Target, a mycobacterial short-chain dehydrogenase: MIVLVLDAGTEEGARLARKLLRDGQQVAISSRFATDLVPLMHGYPSDRVLAVAADPADPAQMARLETRVRDYFGADKSYTVASPMLIGRNVAATQLPMSA

Starting nanobody: EVQLAESGGGLVEPGGSLRLSCAASGRFLGSKFMGWGRQAPGKQRELVATILSSGKTYYVDSVKGRFTISRDNAKNTVYLQMNSLKPEDTAVYYCNADREDDDPIRFQSWGQGTQVTVSS

This is the structural model for those sequences.
Amino acid sequence: MIVLVLDAGTEEGARLARKLLRDGQQVAISSRFATDLVPLMHGYPSDRVLAVAADPADPAQMARLETRVRDYFGADKSYTVASPMLIGRNVAATQLPMSA
Amino acid sequence: EVQLAESGGGLVEPGGSLRLSCAASGRFLGSKFMGWGRQAPGKQRELVATILSSGKTYYVDSVKGRFTISRDNAKNTVYLQMNSLKPEDTAVYYCNADREDDDPIRFQSWGQGTQVTVSS
């Protein structure tokens, strides 16, 4: 099972990602800002962890994120989306206004 | 063409030191993320240390206190000072660099590697 952890830059998201990685899962981590993901990448086999920055308010970035997760871990593998706000459910990320 | 060029590997006794260097060129000039990964025999590559252009550093726990990552932004070069080396540090060490604006996927661009062997 592959788990995509959204909001991995938050304290709760990072905690969830670390637990899943320690448990031996294949984990994709995502945050709006790539620098948030760096602490989570060290010490795990490269075939178990993938970091992709994506803005959760941008549907095109989110669709591309899902494609990259499938490409990285295997196109025929199922995956689950998880976040502190979404644990056990499919809840859309909060839409934030895009400034011009 | 090689745009991440590692050097400084070698054979060293336990307790010894080595300093790895990696010069970035081409599309890796101005990289925000530079770092080192390693692949031990029979294992997958793992990220060992990362340094941001700001100077902020991150390490895997097994090397904290023994390895120091640094960078010279003017030379586009990252270094890994490896002290108190142990046989379990034996691996091919790969340089990594990423520009924030190239690709949202992190830690996917690696050099050709330099061998570090710690043996008595």

The nanobody meets a target helix bearing Ala34, Thr35, Val38 and Met41, the loop from His42 onward, a strand around Val52, and Arg68 on another helix. Numbering is sequential along each chain, not an antibody scheme. All structures and effects described here are model predictions, plausible but untested.

Each step changes the parent, the best binder so far. Changed residues are the binder's, and the residues they contact are the target's.

## Step 1: Tyr58Phe, Asp103Tyr

In CDR2, Tyr58 rests against target Val38, Pro39 and His42; in CDR3, Asp103 forms a salt bridge with Arg68. Predicted affinity falls, and the parent stays. Phe58 keeps the same partners, while Tyr103 moves to Ala53, Ala54 and Gln61. Losing the charge pair is a likely cost.

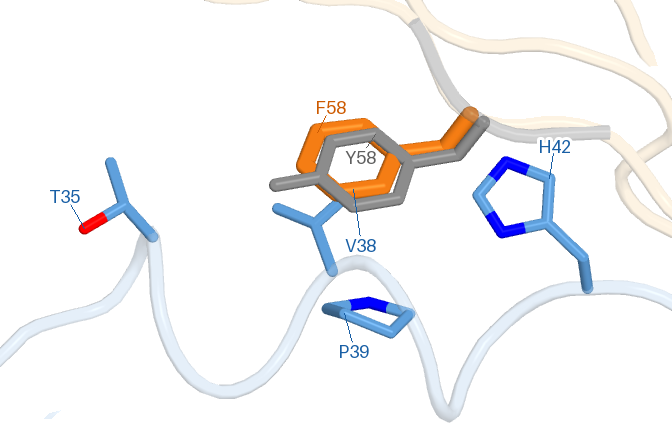
Tyr58Phe near target Val38, Pro39 and His42, with the old side chain gray, the new one orange and target residues blue. Here and below, any dashes link polar atoms that lie close in one sampled model; the discussion ignores those that don't recur across predictions.

## Step 2: Tyr58Phe, Arg106Trp

Tyr58Phe recurs with a change at CDR3 Arg106, which contacts target Ala34 and pairs backbones with Ala51. The variant is predicted to bind more weakly and is dropped. Phe58 again holds its contacts, but Trp106 finds no stable partner, suggesting that its bulk disrupts the strand pairing.

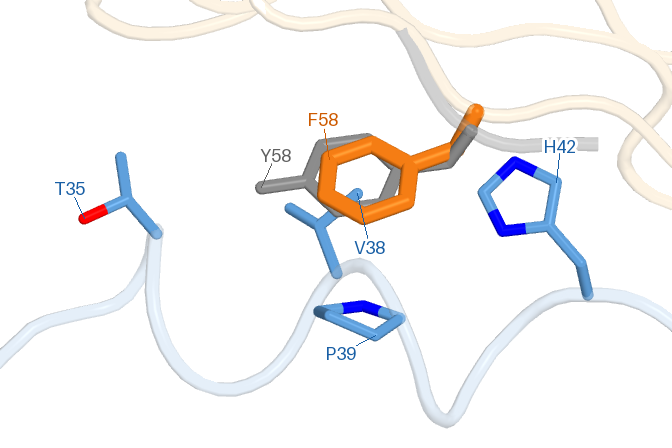
Tyr58Phe beside target Thr35, Val38, Pro39 and His42.

## Step 3: Tyr58Lys, Tyr59Phe, Pro104Asn

Tyr58 covers the target's Val38 patch and Tyr59 grazes His42, while Pro104 contacts Val52 and pairs backbones with Ala53. The set is predicted to be severely damaging and is discarded. The model cannot place it reliably; a charged lysine may suit the largely nonpolar patch poorly.

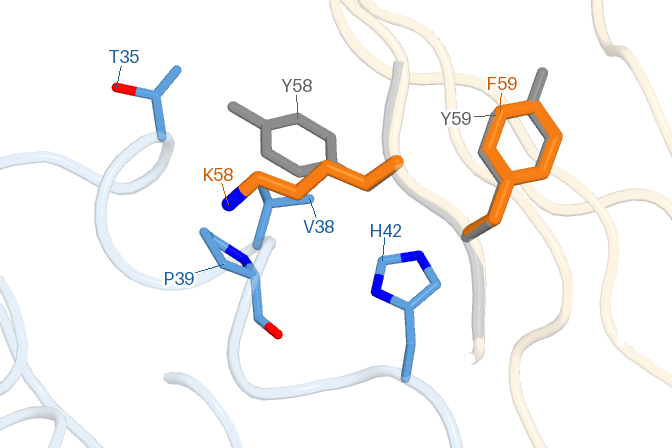
Tyr58Lys and Tyr59Phe overlaid on the parent's pose, near target Val38, Pro39 and His42.

## Step 4: Lys32Tyr, Phe33Met

In CDR1, Lys32 brushes target Thr35, and Phe33 lies across Ala34, Thr35 and Val38. The pair is predicted to diminish binding, so the parent remains. Tyr32 has no lasting contact and Met33 reaches only Val38, probably covering the helix less well than a flat ring.

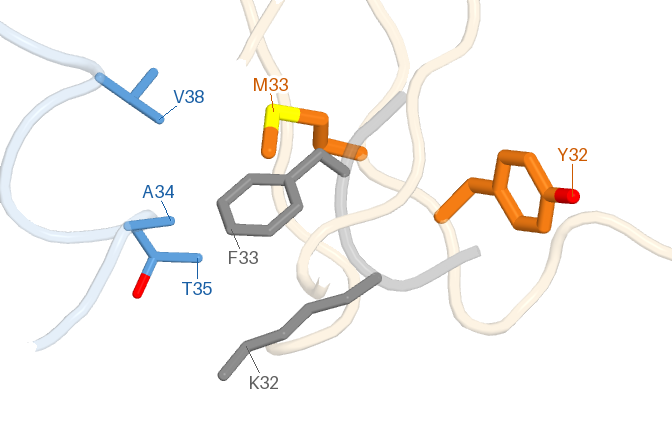
Lys32Tyr and Phe33Met beside target Ala34, Thr35 and Val38.

## Step 5: Ile105Thr, Arg106Ser, Phe107Leu

Along CDR3, Ile105 contacts target Leu50, Val52 and Arg68, Arg106 meets Ala34 and Ala51, and Phe107 touches Val38 and Met41. Predicted affinity falls, and none is kept. Thr105 and Ser106 only skim Arg68, and Leu107 has no consistent partner. Shrinking these neighbors together probably removes too much packing surface.

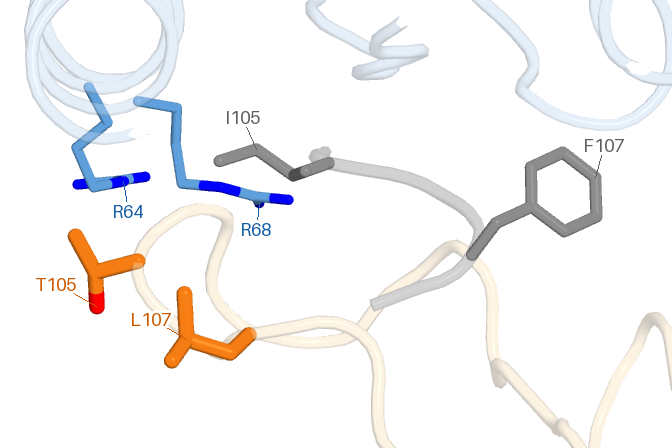
Ile105Thr and Phe107Leu near target Arg64 and Arg68, with the parent overlaid on the new pose.

## Step 6: Phe33Asn, Arg106Tyr

Phe33 spans the target's Ala34–Val38 helix face, and Arg106 meets Ala34 and Ala51. This pair is predicted to be damaging and is set aside. Tyr106 preserves the Ala34 contact and backbone bond, whereas small, polar Asn33 disengages, making it the likelier cause.

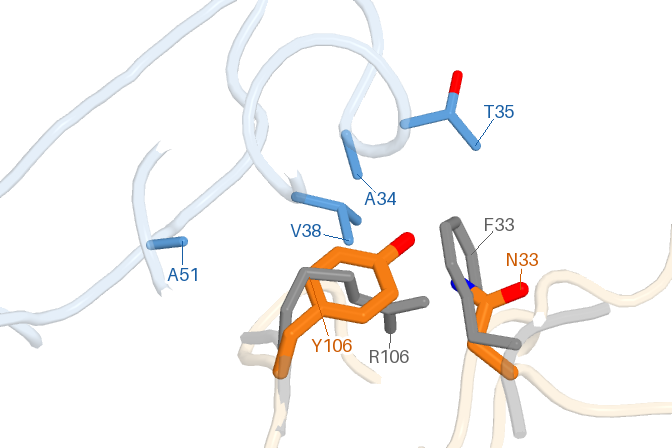
Phe33Asn and Arg106Tyr among target Ala34, Thr35, Val38 and Ala51.

## Step 7: Arg99Leu, Phe107Tyr

In CDR3, Arg99 has no regular target partner, and Phe107 sits against Val38 and Met41. Predicted affinity rises, and this becomes the parent. The pose shifts: Tyr107 now lies against Val52 and Arg68, and binder Phe33 gains Met41 but loses Thr35. Leu99 stays off the target. The new seating may explain the gain, though neither change is isolated.

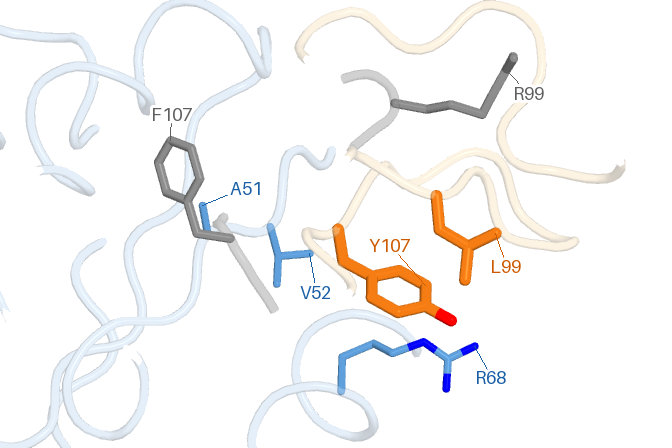
Arg99Leu and Phe107Tyr, with target Ala51, Val52 and Arg68 and the previous binder overlaid on the new pose.

## Step 8: Pro104Gly, Gln108Leu

Pro104 now only grazes target Gln61. CDR3 Gln108 contacts Met41 and Leu50 and hydrogen-bonds to the backbones of Val49 and Ala51. The pair is predicted to boost binding and is carried forward. Gly104 still skims Gln61, and Leu108 retains only Met41. The reduced contacts do not explain the gain, though leucine suits methionine and glycine may relax the loop.

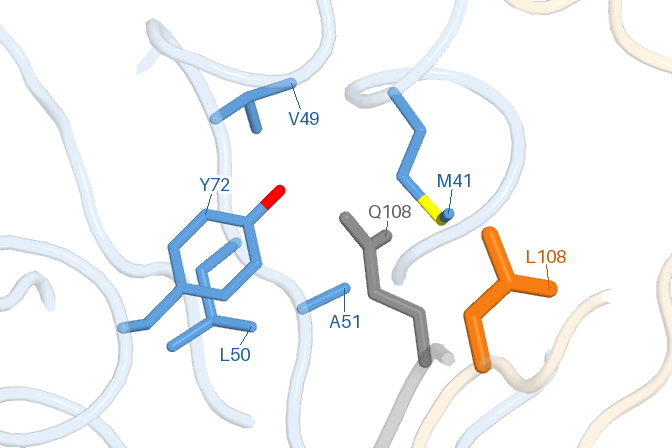
Gln108Leu near target Met41, Val49, Leu50 and Ala51.

## Step 9: Phe33Gly, Leu108Ile

Phe33 covers target Ala34, Thr35 and Val38, and Leu108 leans on Met41. The variant is predicted to bind far more weakly and is dropped. No dependable pose emerges. Removing the entire ring is probably more disruptive than the leucine-to-isoleucine swap.

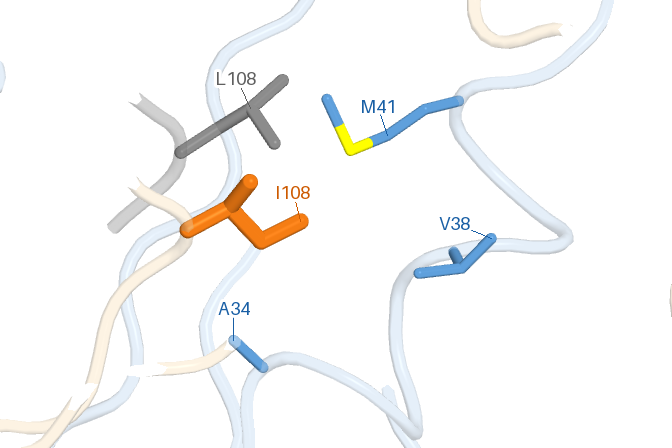
Leu108Ile beside target Ala34, Val38 and Met41.

## Step 10: Ser53Arg, Ile105Leu, Tyr107Leu

CDR2 Ser53 has no stable target contact. Ile105 sits among Val52, Ala54, Gln61 and Arg64, and Tyr107 touches Arg68. The set is predicted to be advantageous and becomes the parent. Leu105 adds Leu65 and Leu107 adds Val52, while Arg53 remains unengaged. The leucines plausibly fit better between target strand and helix. Leu107 made no such contact in step 5, so its context seems to matter.

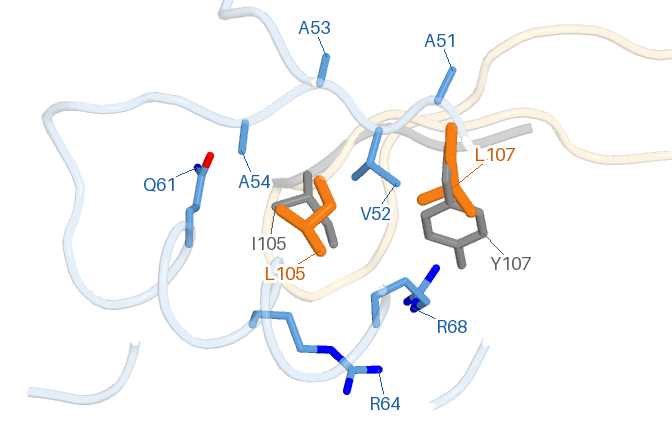
Ile105Leu and Tyr107Leu among target Val52, Ala54, Gln61, Arg64 and Arg68.

## Step 11: Leu52Phe, Leu107Phe

Binder Leu52, in CDR2, touches target Val38, and Leu107 contacts target Val52 and Arg68. Predicted affinity falls sharply, leaving the parent in place. Phe52 adds Thr35, but Phe107 loses target Val52 and binder Leu105 loses Leu65. The rings may crowd the interface.

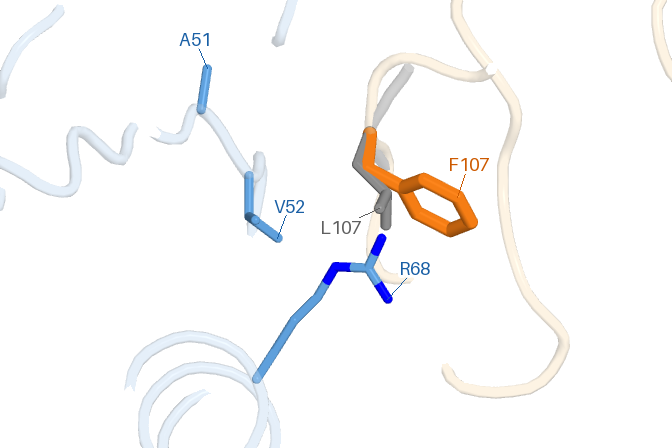
Leu107Phe near target Ala51, Val52 and Arg68.

## Step 12: Phe33Leu, Asp98Asn, Leu108Glu

Phe33 lies on the target's Ala34–Val38 face, CDR3 Asp98 brushes Ala34, and Leu108 contacts Met41. These changes are predicted to diminish binding greatly and are discarded. Leu33 keeps only Val38, Asn98 disengages, and Glu108 leaves Met41 to skim Arg68 and Tyr72. Lost nonpolar packing is the likely reason.

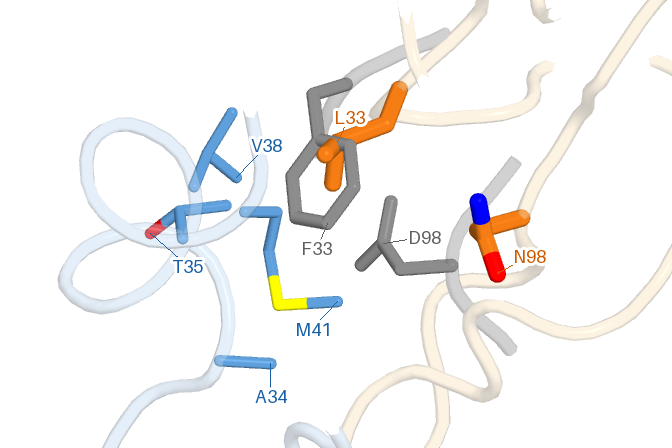
Phe33Leu and Asp98Asn near target Ala34, Thr35, Val38 and Met41.

## Step 13: Leu52Glu, Leu108Met

Binder Leu52 and Leu108 touch target Val38 and Met41, respectively. The variant is predicted to bind more weakly, so the parent stands. Met108 holds Met41, but Glu52 trades Val38 for Thr35, perhaps because a carboxylate is a poor neighbor for valine.

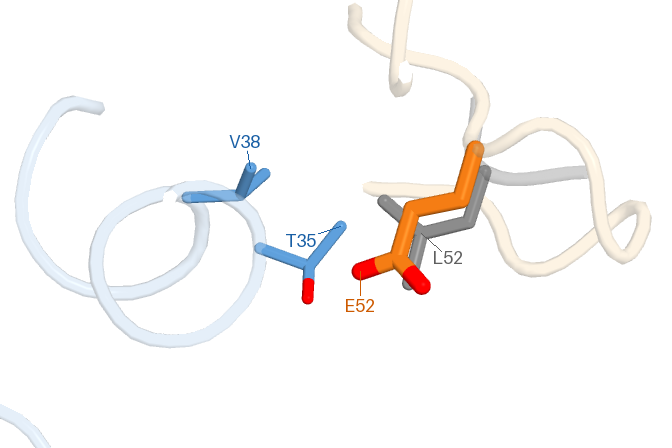
Leu52Glu beside target Thr35 and Val38.

## Step 14: Leu52Trp, Leu107Met

Binder Leu52 meets target Val38, while Leu107 lies against target Val52 and Arg68. The pair is predicted to be highly damaging and is dropped. Its placement is too uncertain to read contacts from, though tryptophan may be too large here.

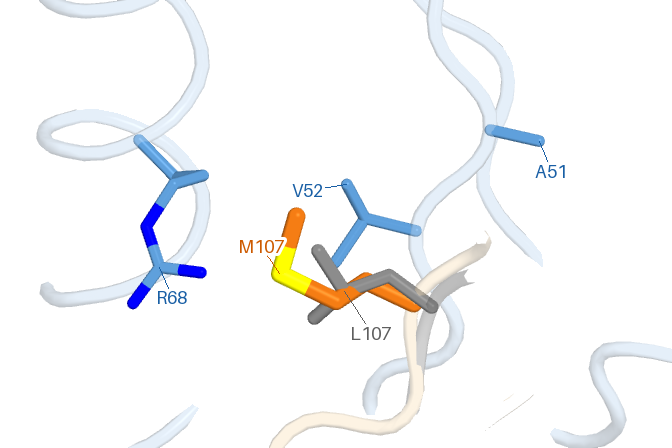
Leu107Met near target Ala51, Val52 and Arg68.

## Step 15: Phe33Leu, Tyr58Thr, Leu105Tyr

Phe33 and Tyr58 both contact target Val38, and Leu105 nestles among Val52, Ala54, Gln61, Arg64 and Leu65. Predicted affinity falls steeply, and the parent is retained. No reliable pose is found. Stripping rings from the helix while enlarging a closely surrounded side chain could hurt in both places.

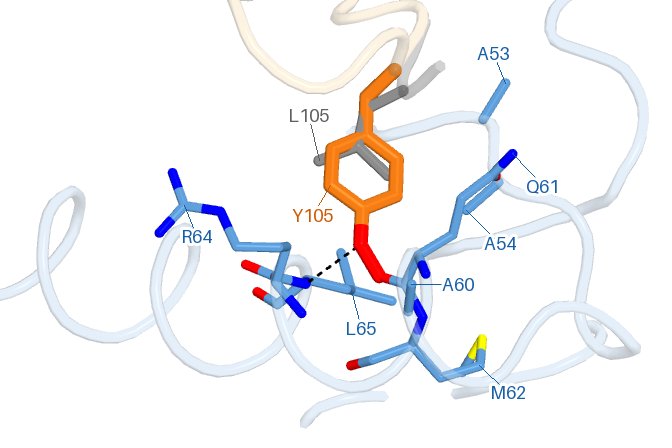
Leu105Tyr among target Ala54, Gln61, Arg64 and Leu65.

## Step 16: Thr50Tyr, Tyr58Asn

In CDR2, Thr50 touches target Val38 and hydrogen-bonds to His42, and Tyr58 covers Val38 and Pro39. The variant is predicted to bind much more weakly and is set aside. Tyr50 keeps Val38 without the hydrogen bond, and Asn58 disengages. The pose shifts and binder Arg45 loses its backbone pairing with target Ser46, suggesting that the original residues help seat the framework.

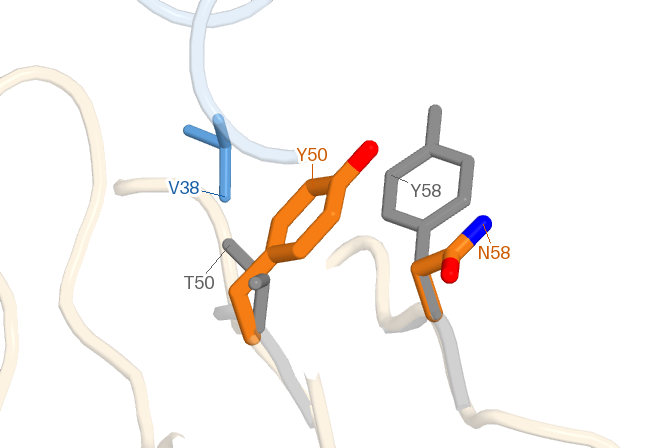
Thr50Tyr and Tyr58Asn near target Val38, with the parent overlaid on the new pose.

## Step 17: Gly104Pro, Leu107Phe

Gly104 skims target Ala53 and Gln61, and Leu107 contacts Val52 and Arg68. Restoring both starting residues is predicted to diminish binding, and neither is kept. Pro104 settles against Gln61. As in step 11, Phe107 loses target Val52 and binder Leu105 loses Leu65, which points toward the ring as a cause.

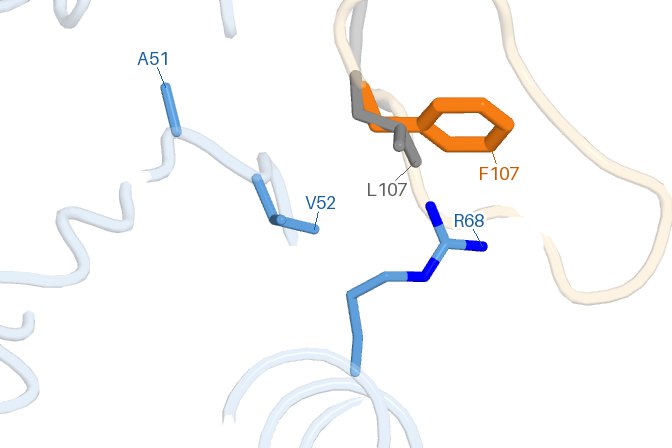
Leu107Phe beside target Ala51, Val52 and Arg68.

## The resulting design

The best design comes from step 10 and is predicted to bind far more tightly than the start, with a confidently modelled interface. It carries Ser53Arg, Arg99Leu, Pro104Gly, Ile105Leu, Phe107Leu and Gln108Leu.

Final nanobody: EVQLAESGGGLVEPGGSLRLSCAASGRFLGSKFMGWGRQAPGKQRELVATILRSGKTYYVDSVKGRFTISRDNAKNTVYLQMNSLKPEDTAVYYCNADLEDDDGLRLLSWGQGTQVTVSS

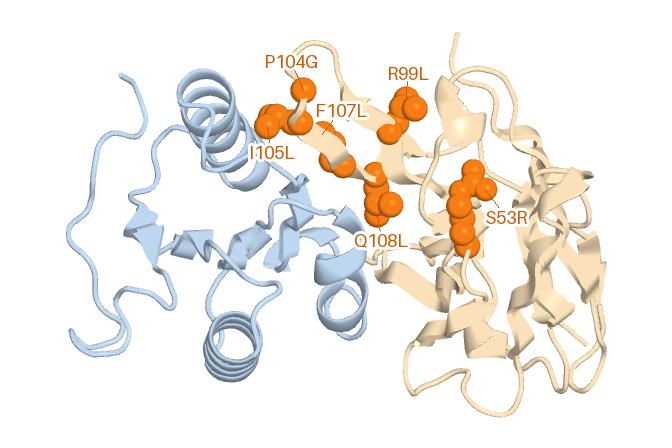
The final complex, with the target pale blue, the binder pale orange and side chains that differ from the start as orange spheres.

## What this target wants

On the target helix around Val38, the predictions favor aromatic binder residues Phe33 and Tyr58, supported by compact Leu52 and by Thr50, which hydrogen-bonds to target His42. In CDR3 they favor leucines: 105 between target Val52 and Leu65, 107 against Val52 and Arg68, and 108 on Met41, with glycine at 104.

Polar contacts complete the modelled interface. Binder Asp101 and Asp103 form salt bridges with target Arg68 and Arg64, respectively, and binder Arg45 and Arg106 pair backbones with target Ser46 and Ala53.

The predictions argue against removing the rings at binder positions 33 and 58, placing bulk or a negative charge at 52, putting glutamate at 108, or returning phenylalanine to 107. Because every step combines changes, these preferences for individual positions remain inferences.